# Reading side-chain swaps in a nanobody against a RelE/ParE toxin

The target is a type II toxin-antitoxin system RelE/ParE family toxin from Sphingomonas.

Target sequence: MAIVSWSIAASVELQAIIDFIDLSDSPAADRLGRRLAAAARSLDTFPNRGCEIAPGIRQLSVVYPYLIRYRVAGDRFEILSVRHGARDEDG

Starting nanobody, numbered sequentially rather than by an antibody scheme: QVQLQESGGGLVQAGGSLRLSCAASGSNVSEDVTGWYRQAPGKQRELLASILRFGVPVYADSVKDRFTISRDNAKNTVYLQINSLKPEDTAVYYCNSRTSRPSVPYQEYWGQGTQVTVSS

In silico complex, binder last:
């Protein structure tokens, strides 16, 4: 079936987001982490769920306000980044 | 307390495949970071793949095309599928488990390892 994997950069970004929240609200950190991971995992069934933002690069925005960018290569999907949408747009 | 037991190693010819298992007891693999490492004689132990809490897999560049990490929460077990094996993959393979949250005390555990030998 489709294979979803994470780049090192994306995994570090996810961990940083979750760890920041975990210091003040561990249940919220858990909920967000599960939602982000589940959204990325859903690409094995719904690979075109995100919007194409560059050739072969798509962006999933279903976990407000976070953006998940991924590469599609055949039946393989690599998560490239996870970022807060406001920061990414501002910067 | 926490114990990790590796299995699935053995002798295999080059080009072959093995599935390694890391069965955990005393901990919950869904809450921890589990990694697979290997160490050949006279070399440093190297990280191959990790599966983070929430099921996020991460790979070293050297193996990302040949190795796949997965987790079965019901069996409390993490797997490493190792394909297209080469003689240079010969090593003892170890699993490692560590806490992932900054809000809980750090803990780290190693298994005793399983030998993988690849003949040409």
């Amino acid at each position: 079936m489709a294979i979803v994997s994470w780049s090192i950069a994306a995994s570090v970004e996810l961990q940083a987001i979750i760890d920041f929240i975990d210091l003040s609200d561990s249940p919220a950190a858990d909920r967000l982490g599960r939602r982000l991971a589940a959204a990325a995992r859903s690409l094995d069934t719904f690979p075109n769920r995100g919007c194409e933002i560059a050739p072969g690069i798509r962006q999933l925005s279903v976990v407000y306000p976070y953006l998940i960018r991924y590469r599609v290569a055949g039946d393989r999907f690599e998560i490239l980044s996870v970022r807060h949408g406001a920061r990414d747009e501002d910067g | 307390q926490v114990q990790l037991q590796e299995s699935g190693g053995g002798l295999v010819q080059a080009g072959g495949s093995l599935r390694l298992s890391c069965a955990a007891s005393g901990s919950n693999v869904s809450e921890d970071v589990t990694g697979w490492y290997r160490q050949a004689p006279g070399k440093q132990r190297e990280l191959l793949a990790s599966i983070l809490r929430f099921g996020v897999p991460v790979y070293a560049d050297s193996v990302k095309d040949r190795f796949t990490i997965s987790r079965d929460n019901a069996k409390n077990t993490v797997y490493l599928q190792i394909n297209s094996l080469k003689p240079e993959d010969t090593a003892v393979y170890y699993c490692n488990s560590r806490t992932s949250r900054p809000s809980v005390p750090y803990q780290e555990y190693w298994g005793q390892g399983t030998q993988v030998t690849v003949s040409s």

Every structure and outcome here comes from computed predictions, not from measurement.

## 1. R101I and P102T

Problem: Do the binder swaps R101I and P102T, in CDR3, improve predicted recognition of the target?

Solution: No, it worsens greatly, and the starting sequence remains the working design. Binder R101 forms salt bridges with target D22 and D30, while P102 rests against target D19, D22 and L23. The mutant cannot be placed reliably. Losing a positive charge beside this acidic patch may hurt, but the paired swaps cannot be judged separately.

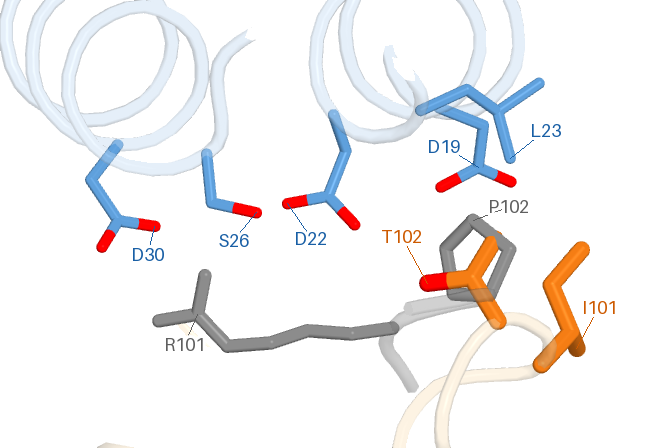
R101I and P102T overlaid on the earlier pose near target D19, D22, L23 and D30, with old side chains gray, new ones orange and target residues blue. The close-ups each come from a single predicted structure, whose polar contacts are dashed; a bond that most other predictions lack is treated as absent in the text.

## 2. F54L

Problem: What is the predicted binding outcome of F54L in CDR2?

Solution: A reduction. Binder F54 lies against target I18, D30, G33 and R34, and its backbone hydrogen-bonds to R41. Leucine keeps target I18 and G33 and reaches L14, but loses the rest. A broad ring probably covers the helical surface around the small glycine better.

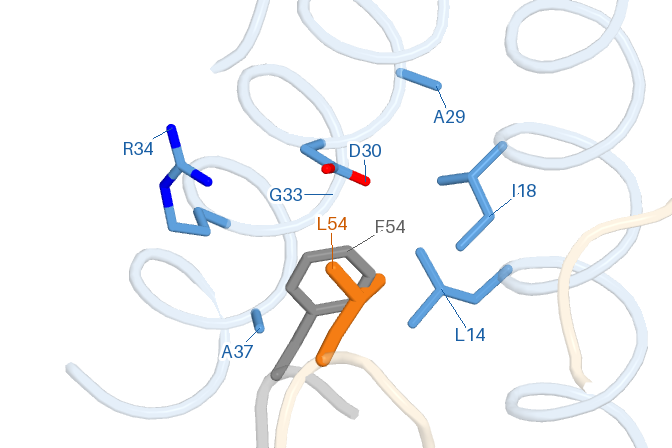
F54L beside target L14, I18, D30, G33 and R34.

## 3. P102V

Problem: Where does the P102V mutant stand relative to the working design in predicted binding?

Solution: Ahead, so P102V is carried forward. Valine preserves proline's contacts with target D19, D22 and L23 and adds a backbone hydrogen bond to D22. Unlike proline, valine has a backbone NH to donate, which plausibly explains the gain.

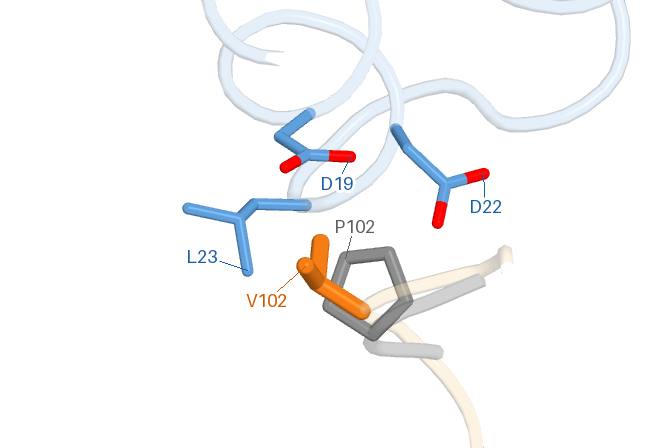
P102V beside target D19, D22 and L23.

## 4. V58L

Problem: How would you characterise the effect of V58L, in CDR2, on modelled binding?

Solution: Unfavourable. Binder V58 touches target I8 and S11, whereas leucine touches only I8. Binder P57 also loses its backbone hydrogen bond with target W6, and binder Y59 leaves target S5. The longer side chain may push this stretch of backbone out of alignment.

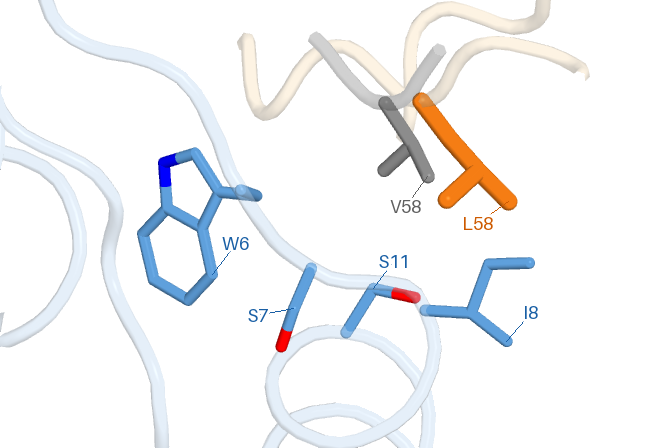
V58L beside target W6, S7, I8 and S11.

## 5. V33T

Problem: Is V33T, in CDR1, enhancing, neutral or detrimental for predicted affinity?

Solution: Neutral, and V33 stays. Neither valine nor the similarly shaped threonine makes lasting contact with the target. Elsewhere, binder K64 gains a salt bridge with target E78 while binder D61 brings a like charge near it, effects that may offset each other.

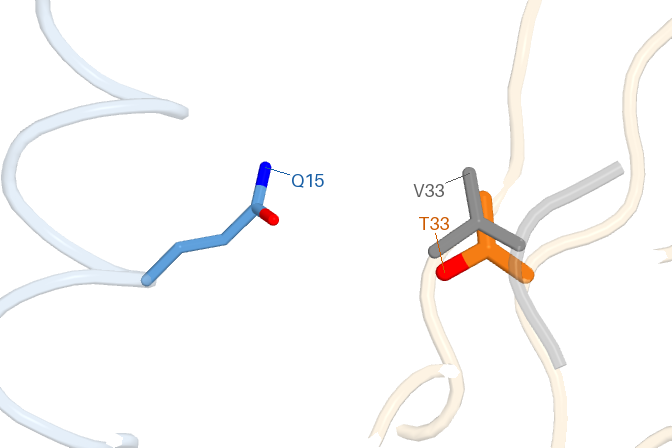
V33T shown with target Q15.

## 6. V58Y

Problem: Does V58Y confer better predicted recognition of the target?

Solution: No, it worsens. Tyrosine retains target I8 but gives up S11. As with leucine, the backbone bond between binder P57 and target W6 disappears, along with binder Y59's contact with target S5. The repeated pattern suggests that position 58 has little room for anything larger than valine.

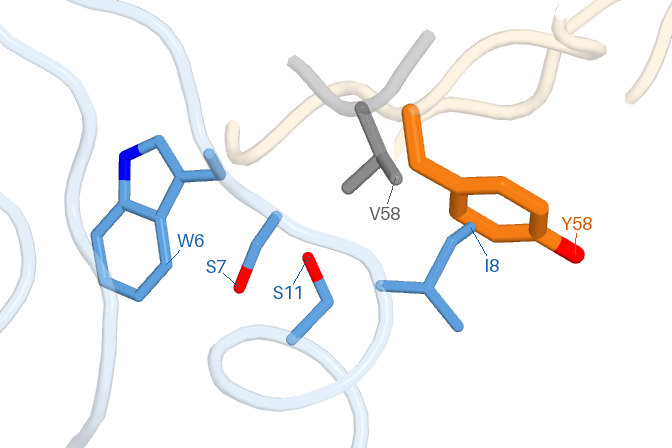
V58Y beside target W6, S7, I8 and S11.

## 7. D32Y and L52I

Problem: What happens to predicted binding with D32Y in CDR1 and L52I in CDR2?

Solution: It improves, and both swaps join the working design. Binder position 32 has no stable target contact before or after, while I52 adds target S11 to leucine's contact with Q15. Binder R53 gains a salt bridge with target D22, and binder Y59 a backbone hydrogen bond with target W6, although binder D61 nears the like-charged target E78. Isoleucine may seat CDR2 better, but neither swap is tested alone.

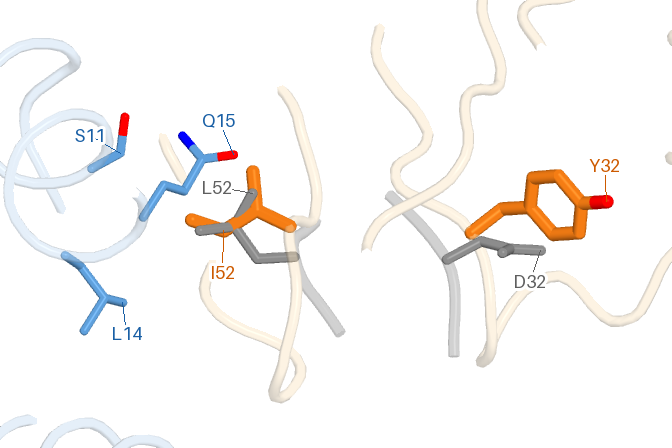
D32Y and L52I shown with target S11, L14 and Q15.

## 8. F54Q

Problem: Where does F54Q place the mutant against the working design in modelled binding?

Solution: Far behind. Phenylalanine covers target I18, D30, G33 and R34, and with glutamine no dependable binding pose emerges. A flexible, polar amide is probably a poor substitute for a flat, nonpolar ring on this surface.

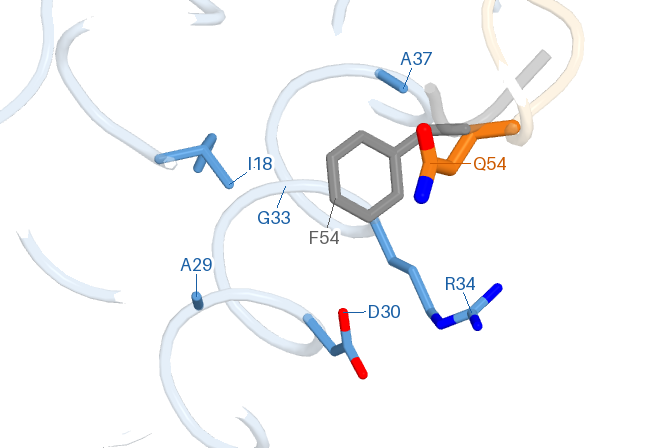
F54Q overlaid on the earlier pose near target I18, D30, G33 and R34.

## 9. P57I

Problem: What effect does P57I, in CDR2, have on predicted binding?

Solution: A favourable one, and I57 is kept. Both residues make the backbone hydrogen bond with target W6, and the new contact lies elsewhere: binder F54 regains its backbone bond to target R41. A nonpolar residue free of proline's ring constraint may settle this segment beside the target strand, though the contacts at 57 do not show why.

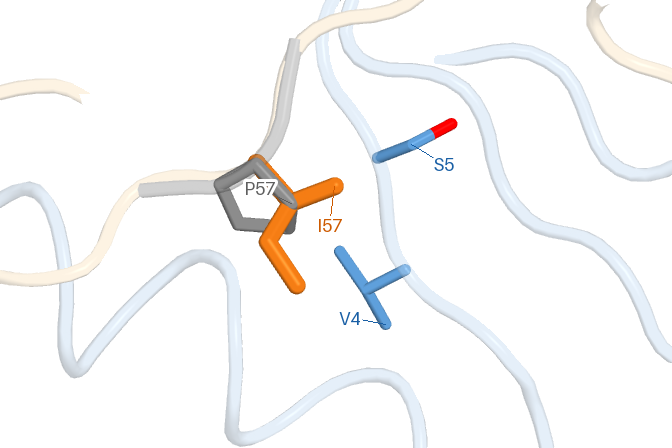
P57I beside target V4 and S5.

## 10. F54M and Y59F

Problem: Are F54M and Y59F together enhancing, neutral or detrimental for computed affinity?

Solution: Strongly detrimental. Methionine keeps target I18, G33 and R34 but loses D30 and the bond to R41. Binder F59 still meets target S5, without tyrosine's backbone bond to W6. Binder L47, I52 and R53 also lose target I8, S11 and D22, respectively. The loosening is widespread, and this mutant alone cannot apportion the blame.

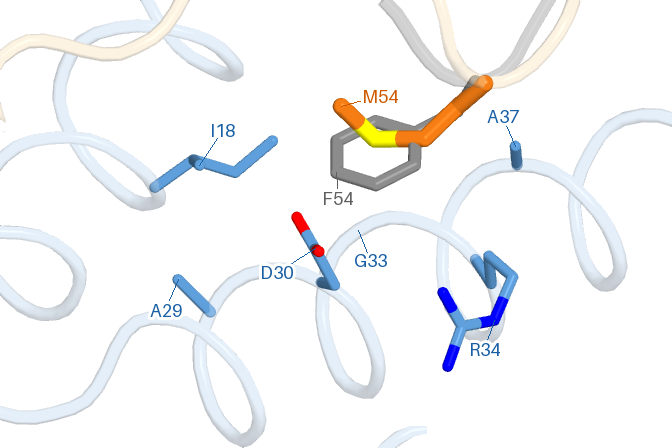
F54M beside target I18, D30, G33 and R34.

## 11. V58I and Y59V

Problem: Do V58I and Y59V improve modelled recognition of the target?

Solution: No, it falls sharply. Binder V58 touches target W6, I8 and S11, but isoleucine keeps only S11. Binder V59 merely grazes target W6, losing tyrosine's backbone bond there and its contact with S5. Framework residues L47 and K64 also lose their packing against target I8 and E78, respectively. Together the swaps appear to disturb the pairing with the target strand.

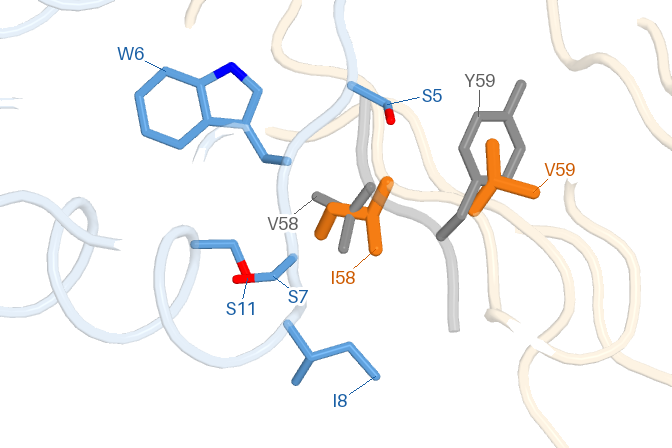
V58I and Y59V beside target S5, W6, I8 and S11.

## 12. R53S

Problem: What is the expected binding outcome of R53S in CDR2?

Solution: No meaningful shift, so R53 stays. Serine gives up salt bridges with target D22 and D30 and only brushes Q15. Meanwhile, binder R101 gains packing against target D22 and a hydrogen bond to the S26 backbone, and binder S100 bonds to target Q15. These contacts may compensate, or the lost bridges may contribute little.

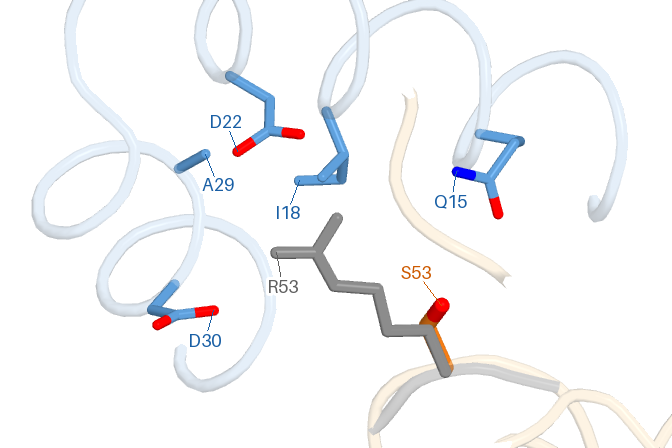
R53S shown with target Q15, D22 and D30.

## 13. R101W

Problem: Is the R101W mutant ahead of, level with or behind the working design in predicted binding?

Solution: Behind. Tryptophan lies against target D22 and D30 but cannot replace arginine's salt bridges to them. Binder R53 also leaves these aspartates for target D19. This acidic patch seems to favor a positive charge at binder position 101 over aromatic bulk.

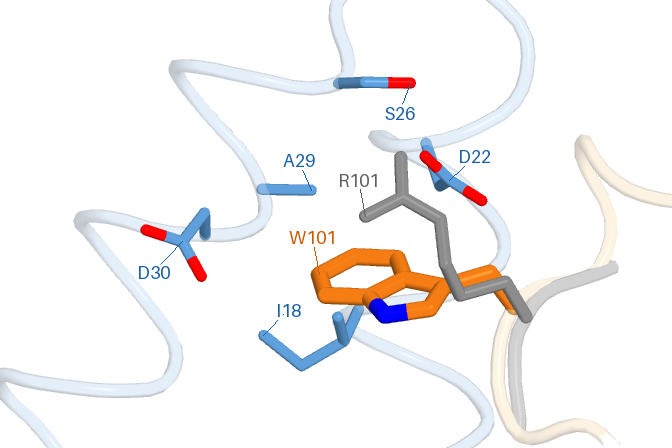
R101W beside target D22, S26 and D30.

## 14. F54M

Problem: How does F54M by itself affect modelled binding?

Solution: Very unfavourably. Phenylalanine's seat on target I18, D30, G33 and R34 gives way to a complex too uncertain to interpret. Methionine is therefore enough to cause a large drop without Y59F. Since it is also nonpolar, the ring's shape and rigidity probably matter.

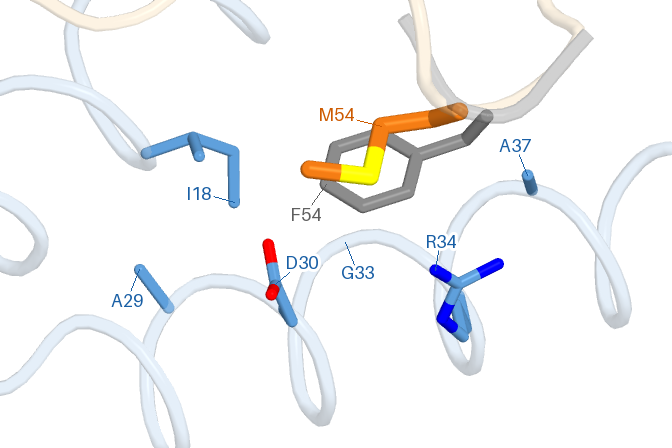
F54M shown with target I18, D30, G33 and R34.

## 15. I52L and I57T

Problem: Would you classify I52L with I57T as enhancing, neutral or detrimental for predicted affinity?

Solution: Detrimental. Binder L52 trades isoleucine's contact with target S11 for glancing contact with L14 and Q15, while T57 retains the backbone bond to target W6. Binder L47, R53 and V58 lose target I8, D22 and W6, respectively. CDR2 appears to shift, and either swap could be responsible.

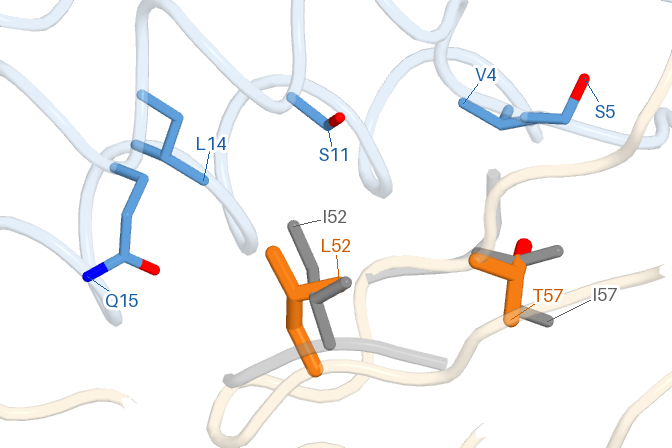
I52L and I57T shown with target V4, S5, S11, L14 and Q15.

## 16. F54I

Problem: Does F54I give better predicted recognition of the target?

Solution: No, it is much worse. Isoleucine reaches only target G33 and R34, losing I18, D30 and the backbone bond to R41. Binder S100 gains a bond to target Q15, but binder L47, I52 and R53 lose contacts. A short, branched side chain apparently cannot span the surface that the ring covers.

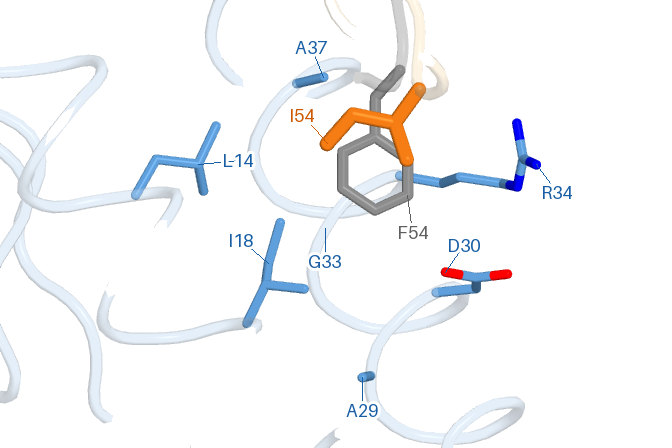
F54I beside target I18, D30, G33 and R34.

## 17. I57T

Problem: What is the computed binding outcome of I57T alone?

Solution: A large reduction. The backbone bond with target W6 survives, yet binder L47, I52 and R53 lose target I8, S11 and D22, respectively. Threonine branches like isoleucine, so isoleucine's size or nonpolar character may be what supports this segment. The contacts do not explain why the drop is milder alongside I52L.

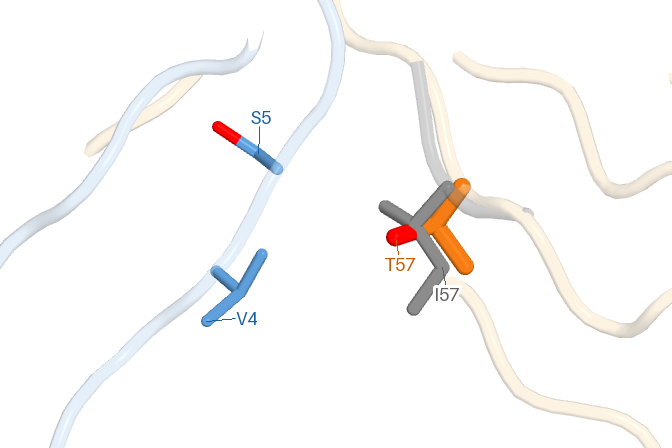
I57T beside target V4 and S5.

## 18. V56I and S103V

Problem: With V56I in CDR2 and S103V in CDR3, where does the mutant stand in predicted binding?

Solution: Ahead of the working design, and both swaps are adopted. Binder I56 keeps target W6 and extends to A37. Binder V103 exchanges serine's hydrogen bond to target D22 for packing against D22 and L23. The added nonpolar contact seems to outweigh binder R101's lost salt bridge with target D30, though the credit cannot be divided.

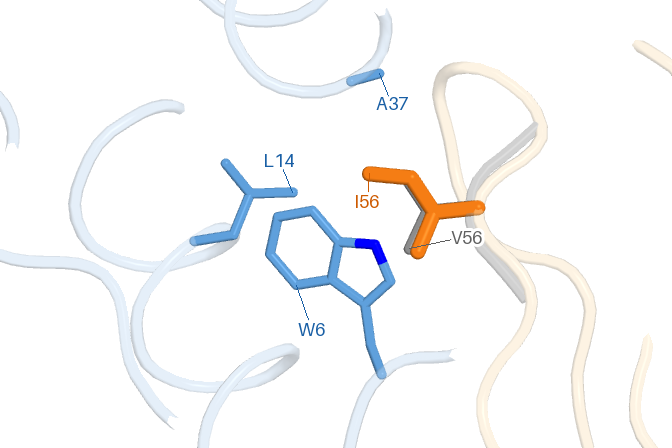
V56I beside target W6, L14 and A37.

## 19. I56L

Problem: How would you characterise the effect of I56L on predicted binding?

Solution: Neutral, so I56 stays. Leucine touches target W6 and A37 just as isoleucine does, suggesting that either shape fits. Binder R53 loses its salt bridge with target D30 at no evident cost.

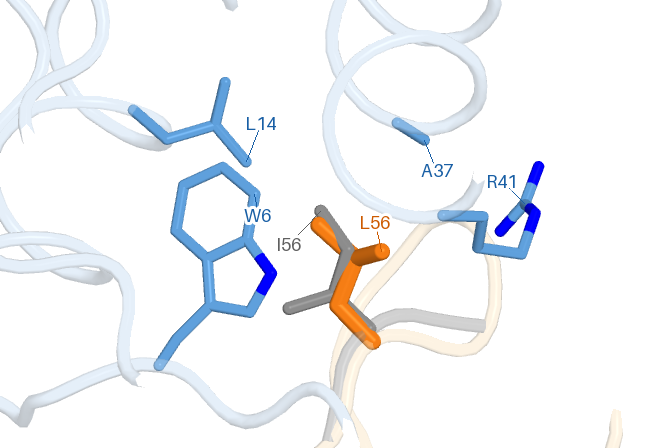
I56L beside target W6, L14, A37 and R41.

## What this target wants from a binder

The best design overall is mutant 18, which carries D32Y, L52I, V56I, P57I, P102V and S103V. It is predicted to bind far better than the start, with a confidently modelled interface.

Final sequence: QVQLQESGGGLVQAGGSLRLSCAASGSNVSEYVTGWYRQAPGKQRELLASIIRFGIIVYADSVKDRFTISRDNAKNTVYLQINSLKPEDTAVYYCNSRTSRVVVPYQEYWGQGTQVTVSS

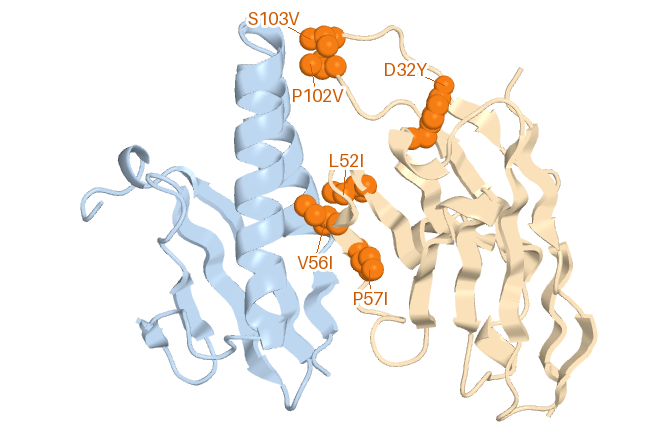
The whole final complex, with the target pale blue, the binder pale orange and side chains that differ from the start as orange spheres.

The predictions most clearly favor phenylalanine at binder position 54, across target I18, D30, G33 and R34. They also favor backbone pairing of binder I57 and Y59 with target W6, with a compact valine between them at 58. Nearby, binder 56 accepts isoleucine or leucine against target W6 and A37, and binder I52 meets target S11, although its benefit is never isolated.

In CDR3, the predictions favor arginine at 101, facing target D22, and valines at 102 and 103 against target L23, with V103 supported only in combination with V56I. Salt bridges appear unequal in value, since those of binder R53 can be given up with little change.

The binder swaps to avoid, according to the predictions, are leucine, isoleucine, methionine or glutamine at 54, threonine at 57, larger side chains at 58 and loss of the charge at 101. Replacing Y59 also looks risky, though it is tried only alongside other swaps.